# Side-chain swaps in an antibody Fv against a DksA/TraR zinc finger protein

The target is a DksA/TraR C4-type zinc finger domain-containing protein from a Gammaproteobacteria bacterium, modelled with this sequence: MEKLSNQQLAAIRKRLLQLEKNLSQQMEINRDAASIVALDQTSVGRVSRMGAIQQQSIALSTRRKTCLRLKRVQDALRALADNGYGFCEQCNELIAFERLLARPEANLCISCQNHADTKT

The starting binder is an antibody Fv: VH: EVQLVESGGGLVQPKGSLKLSCAASGFTFSSSFMNWVRQAPGKGLEWVARIKTKKIDYATYYADSVKDRFTISRDDSQSMLYLQMNNLKTEDTAMYYCVRDIKFNPSTGKPLELQYWGQGTLVTVSA VL: DIQMTQSTSSLSASLGDRVTISCRASQDIEDRLNWYQQKPDGTVKVLIYYASNLLSGVPSRFSGSGSGTDYSLTISNLEQEDIATYFCQQKQGGRWTFGGGTKLEIK

A model of the two together, with the target as the first chain:
């Protein structure tokens, strides 16, 4: 597996910058939806309160996932600037270009990512 | 047998310079990510710098506290790791450890080579 | 940068006790957390990687747990050799960050 070309790195950088912009916009849209919902039970049944709690839980989970992905995108942009992009942080091997094209923020090869996702 | 032997520590005045060395043996040095970690007397561990391999153009990383003052480098033909420390400050006083990172198997993602620490070399920065 | 906080700097326990050491990250670190042991003689080794996986040769009385920002190291059936300082450490973006450490002592 060969190092990424300058053209491949430029394409990846463009995708990362676009993704950073999109994720930043998602963080802005999600801000108010993730706020703690004040619940008043004086005039509304339990079903309505449970629906509101569920919607807040979904919004908080979505915000957390977006924030995490944004951080990985920013780390990838830093790695590009430091000439360290495209290598697995654990095994030191090149990450396949097809994987980076699909997930340019990836910092682990598929084997190391699978192991990290598997708990013993 | 894996060995990491640091040297070059000593007493130095503020704004002075010092170069630390780490001699490695017992493993394939050129394929390992290498680090410097320090510990000030009575304090916790602080990562200082990291250098990757030739495959990654020897990419380097620095803690903010030492960036632009310290330079990590390696000589794979001699199995040596270095830390050039310039413009030293009293807060740089610490035991400095040469550390080989865990190496993971690229096929399984599981540990292949364990992390290994040297005995350390003491740097004292005092007026 | 990511900050790692171990709110307890010192902990005393009796032999045979179950001890839990906490570590909090300033952001989600995706289980990319190691636990380290530093013996009184200065010897350092990694006990746990990816938050919960024991490295080879580490006694099974050590276990790691947690996710997101909150992680714990548990030592069951505390033994004399477990007297040490324990550090959490994260690795993300090519950088390492250690927690401040928790010194474990026997009563």

Everything said here about binding, structures and outcomes alike, is computed rather than measured. Residues are numbered sequentially along each chain, and the binder's are marked heavy or light. Each mutant is compared with the parent sequence, meaning the best design up to that point.

## The site

The site combines helices with a loop region running through target F87, Q90, C91, N92 and E93. In the starting model, the heavy chain covers much of this loop. Heavy F104 makes a backbone-to-backbone hydrogen bond with target Q90, while heavy K55 and D57 form salt bridges with target E93 and K3, respectively.

Light CDR-L1 lies against a positively charged helix carrying target R64, L68, K71 and R72. Both chains also reach the helix around target H115.

## Heavy F33 and the light-chain loops

The mutant combining heavy F33R with light E30Y is predicted to bind worse than the starting design, which remains the parent sequence. Before the swaps, heavy F33 rests against target N92, and light E30 touches target L68 while pairing with R72. The mutant cannot be placed reliably on the target, so its contacts are unknown. Losing either the aromatic ring or the charge pair could account for the result.

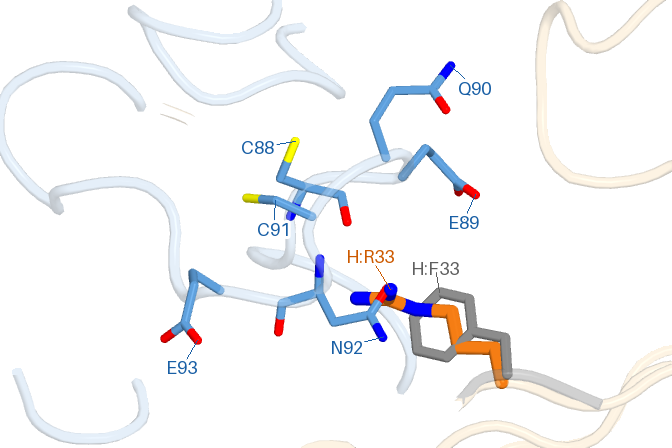
Heavy F33R is overlaid on the parent's pose beside target residues C88 to E93, with the old side chain in gray, the new one in orange and the target in blue. The close-ups each come from a single predicted structure, whose polar contacts are dashed; the text follows the consensus of the predictions, so the two can differ.

Light Q27W together with light D28H comes out ahead in the prediction. Light W27 keeps the glutamine's contact with target K71 and adds C67, while light H28 keeps the aspartate's contact with target L68 and adds R64. The rings plausibly cover more of the helix, including the nonpolar stems of its basic side chains, although neither swap is tested alone.

The heavy chain adjusts too. Heavy K52 gains a hydrogen bond to the target G84 backbone, and heavy K103 settles against target C91 and N92. Heavy P106 lets go of target E93 and S111, as heavy K110 does of target H115. Both swaps enter the parent sequence.

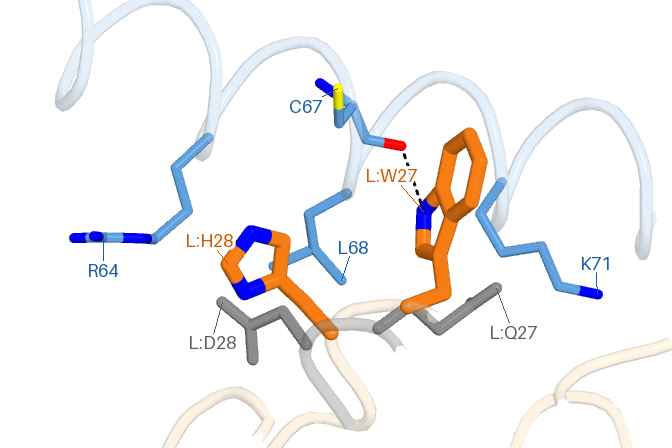
Light Q27W and D28H are shown with target R64, C67, L68 and K71.

With heavy G109A and light Y50K, the Fv is predicted to bind worse, and neither swap is kept. In the parent, the heavy G109 backbone hydrogen-bonds to target H115, and light Y50 lies against target Q90. No dependable arrangement emerges for the mutant. Alanine may restrict a CDR-H3 turn that glycine allows, or lysine may be a poor substitute for the flat tyrosine ring.

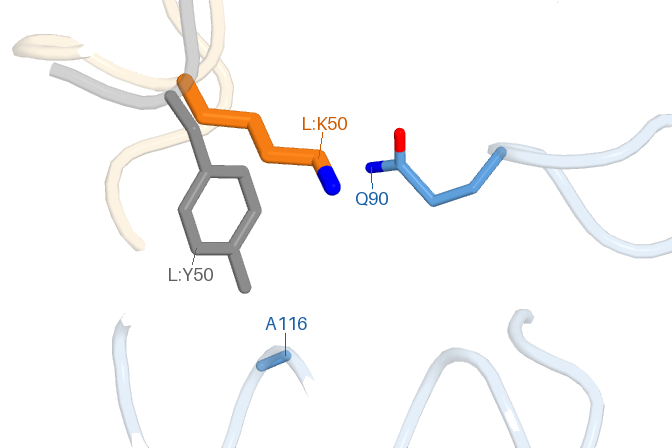
Light Y50K is shown with target Q90 and A116.

Pairing heavy F33Y with light R32A leaves predicted binding about the same, so the parent sequence stands. Heavy F33 touches target F87 and N92, whereas the tyrosine touches only N92. Light A32 makes no lasting contact, giving up the arginine's salt bridge to target E89, hydrogen bond to N107 and packing against L108. The bond from heavy K52 to target G84 also disappears. The contacts do not explain why these losses cost so little.

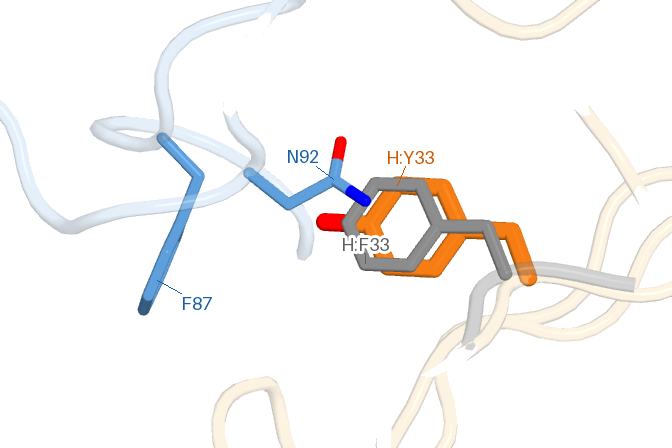
Heavy F33Y is shown with target F87 and N92.

When heavy F33Y is combined instead with heavy T108I, the mutant comes out behind in the prediction and is set aside. In the parent, heavy F33 meets target F87 and N92, and heavy T108 only grazes target H115. The mutant's placement is too uncertain to give new contacts. Because the tyrosine is tolerated in the preceding pair, suspicion falls on the nonpolar isoleucine, but its effect is not isolated.

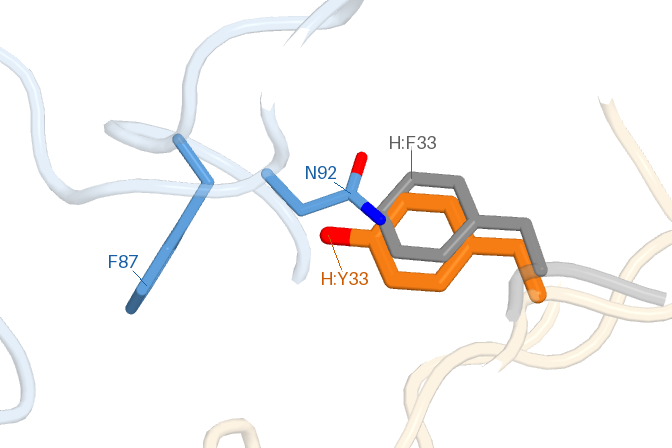
Heavy F33Y, from the mutant that also carries heavy T108I, appears beside target F87 and N92.

## Salt bridges and hydrogen bonds across both chains

The heavy K55R and S107N mutant is predicted to bind worse and is not carried forward. Heavy R55 preserves the salt bridge to target E93 but leans on target F87, where the lysine leans on L94. Heavy position 107 keeps its backbone hydrogen bond to target H115. Elsewhere, heavy K52 loses its bond to target G84, and heavy K103 loses contact with target C91. The bulkier arginine may disturb its neighbours even though the charge is conserved.

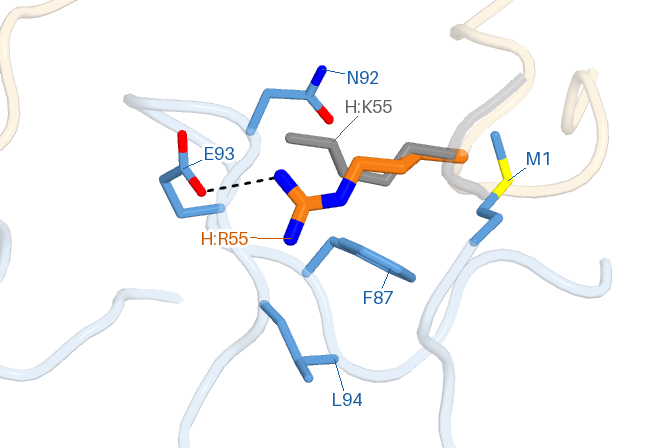
Heavy K55R is shown among target M1, F87, N92, E93 and L94.

Light E30N, made alone, comes out far behind in the prediction. The glutamate lies against target L68 and forms a salt bridge with R72, and with asparagine the model finds no convincing way to seat the Fv. Asparagine is shorter and neutral, which suggests that this basic helix calls for the glutamate's charge, its reach or both. That reading also fits the earlier mutant containing light E30Y. The parent sequence keeps light E30.

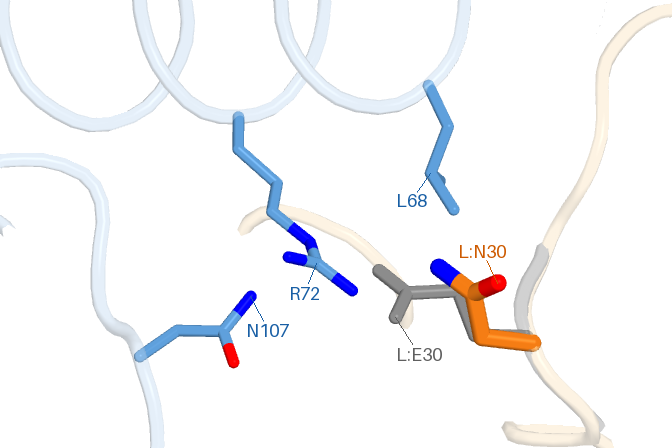
Light E30N is overlaid on the parent's pose near target L68, R72 and N107.

Heavy S107K plus light Y50R is predicted to bind better. Heavy K107 makes the same backbone hydrogen bond to target H115 as the serine. Light R50 hydrogen-bonds to target Q90, which the tyrosine merely rests against. Arginine offers both a flat surface and hydrogen-bond donors, a combination that suits a glutamine amide and may distinguish it from the lysine tried here earlier. The gain nevertheless belongs to the pair, and both swaps join the parent sequence.

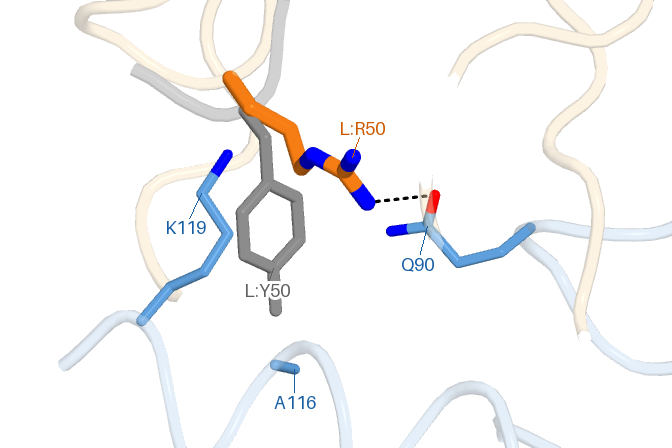
Light Y50R is shown with target Q90, A116 and K119.

The mutant carrying heavy D57N and T108Y is predicted to bind far worse and is dropped. Heavy N57 replaces the salt bridge to target K3 with a hydrogen bond, and also touches target N83 and bonds to its backbone. Heavy Y108, like the threonine, only brushes target H115. Meanwhile, heavy K103 loses target C91 and N92, and heavy G109 loses its bond to target H115. The new neutral contacts apparently cannot make up for the missing charge pair and the looser CDR-H3.

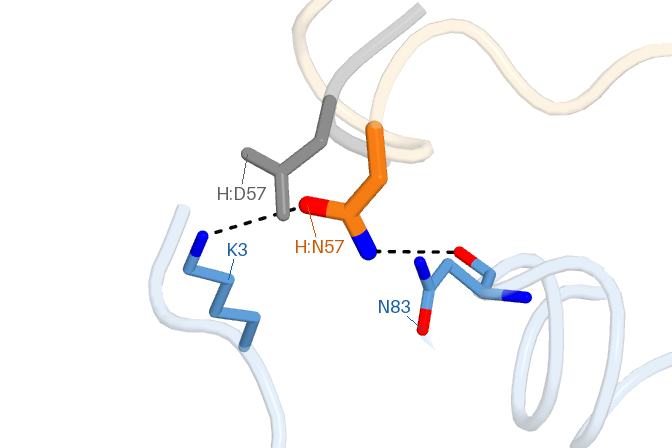
Heavy D57N is shown with target K3 and N83.

## The heavy-chain loops around target F87 and N92

Heavy K103G with heavy T108S falls far behind the parent sequence in the prediction, and both swaps are discarded. In the parent, heavy K103 lies along target C91 and N92, while heavy T108 has only marginal contact with target H115. The mutant yields no trustworthy complex. Glycine removes a packing side chain and makes the loop more flexible, so it is the likelier cause, although the serine may contribute.

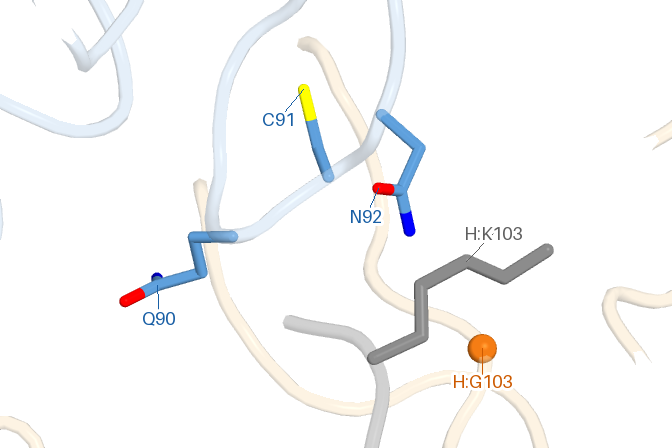
Heavy K103G is shown with target Q90, C91 and N92.

The single swap heavy K52L comes out ahead in the prediction. In this parent the lysine hardly reaches target G84, whereas the leucine sits against target F87. A charged side chain with little to do thus gives way to a nonpolar one beside an aromatic ring. It probably extends the hydrophobic patch formed by heavy F33 and I56, and it becomes part of the parent sequence.

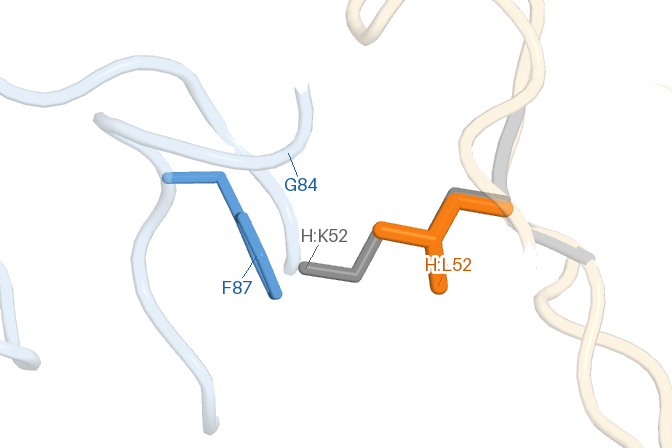
Heavy K52L is shown with target G84 and F87.

Heavy S31N makes no appreciable difference to predicted binding and is not adopted. Serine and asparagine both just skim target N92, consistent with a position on the rim of the interface. Light R32 comes close to the similarly charged target R72 in this mutant, with no evident net cost.

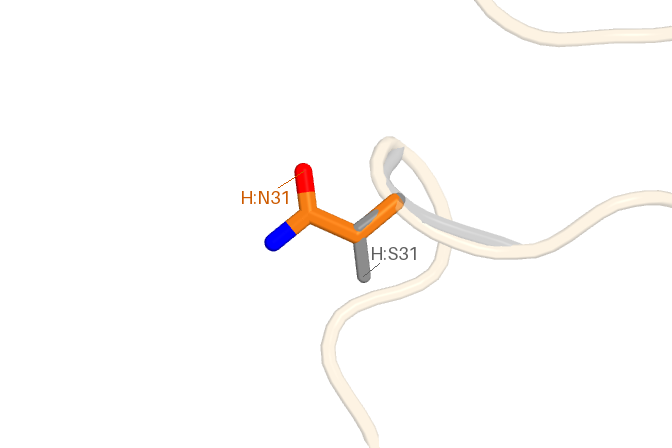
Heavy S31N is shown with no target residue near enough to draw.

The heavy L112K mutant comes out about level in the prediction, leaving the parent sequence unchanged. Neither leucine nor lysine holds a persistent contact with the target, so the added charge presumably has no partner to act on.

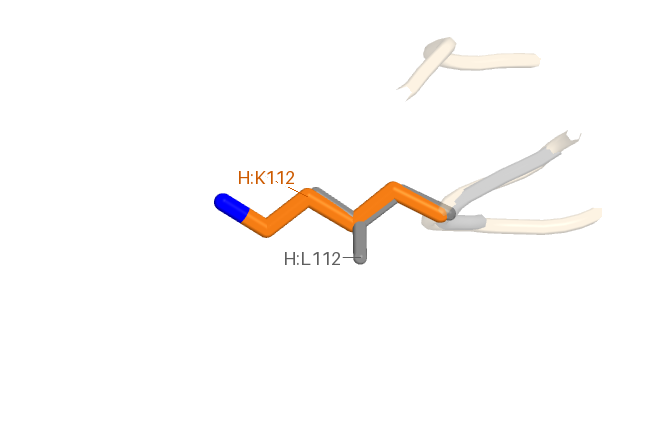
Heavy L112K appears without target residues, as none lies within drawing range.

With heavy I56A and K103L, the Fv is predicted to bind worse, and the parent sequence is retained. Heavy A56 still touches target F87 but lacks the isoleucine's contact with G84. Heavy L103 gives up the lysine's contacts with target C91 and N92 and only grazes Q90.

The Fv also shifts on the target. Heavy F33 gains a backbone hydrogen bond with target N92, and heavy K55 and A59 meet target F87 and N83, respectively. In exchange, heavy L52 leaves target F87, and the backbone bonds from heavy F104 to target Q90 and from heavy P106 to target H115 are lost. One or both of the original side chains may help hold the loops in register.

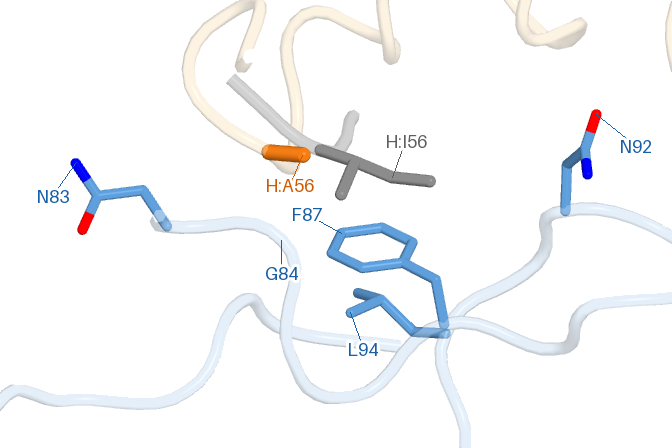
Heavy I56A is shown with target N83, G84, F87, N92 and L94.

## The whole interface

The best design overall carries heavy K52L and S107K with light Q27W, D28H and Y50R: VH: EVQLVESGGGLVQPKGSLKLSCAASGFTFSSSFMNWVRQAPGKGLEWVARILTKKIDYATYYADSVKDRFTISRDDSQSMLYLQMNNLKTEDTAMYYCVRDIKFNPKTGKPLELQYWGQGTLVTVSA VL: DIQMTQSTSSLSASLGDRVTISCRASWHIEDRLNWYQQKPDGTVKVLIYRASNLLSGVPSRFSGSGSGTDYSLTISNLEQEDIATYFCQQKQGGRWTFGGGTKLEIK

It is predicted to bind far better than the starting design, although confidence in its modelled interface is moderate.

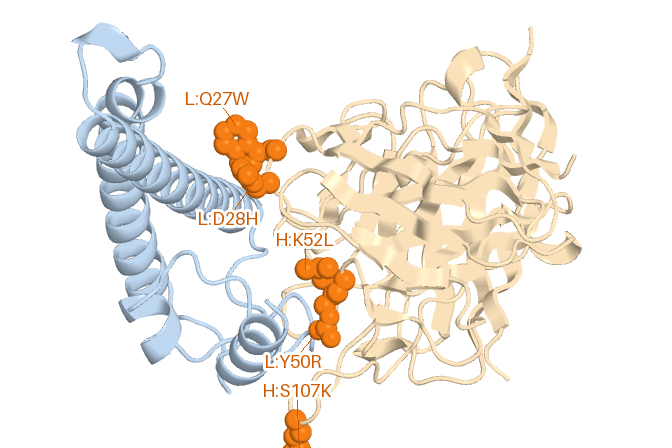
The final complex is shown with the target in pale blue, the binder in pale orange and the side chains that differ from the start as orange spheres.

Along the target's basic helix, the predictions favor glutamate at light 30, facing target R72, and the ring pair of light W27 and H28. Around target F87 they favor sizeable nonpolar side chains at heavy 33, 52 and 56, with leucine at heavy 52 supported by a single swap. Light R50, at target Q90, is favored together with heavy K107. Less directly, paired swaps argue for keeping heavy K55 and D57 opposite target E93 and K3, and for a CDR-H3 with heavy K103 and G109 that preserves its backbone bonds to target Q90 and H115.

The predictions weigh against neutralizing the acidic partners of target R72 and K3, or shortening the side chains that lie against the target loop. Swaps at heavy 31 and 112, which have little or no contact with the target, bring no predicted gain.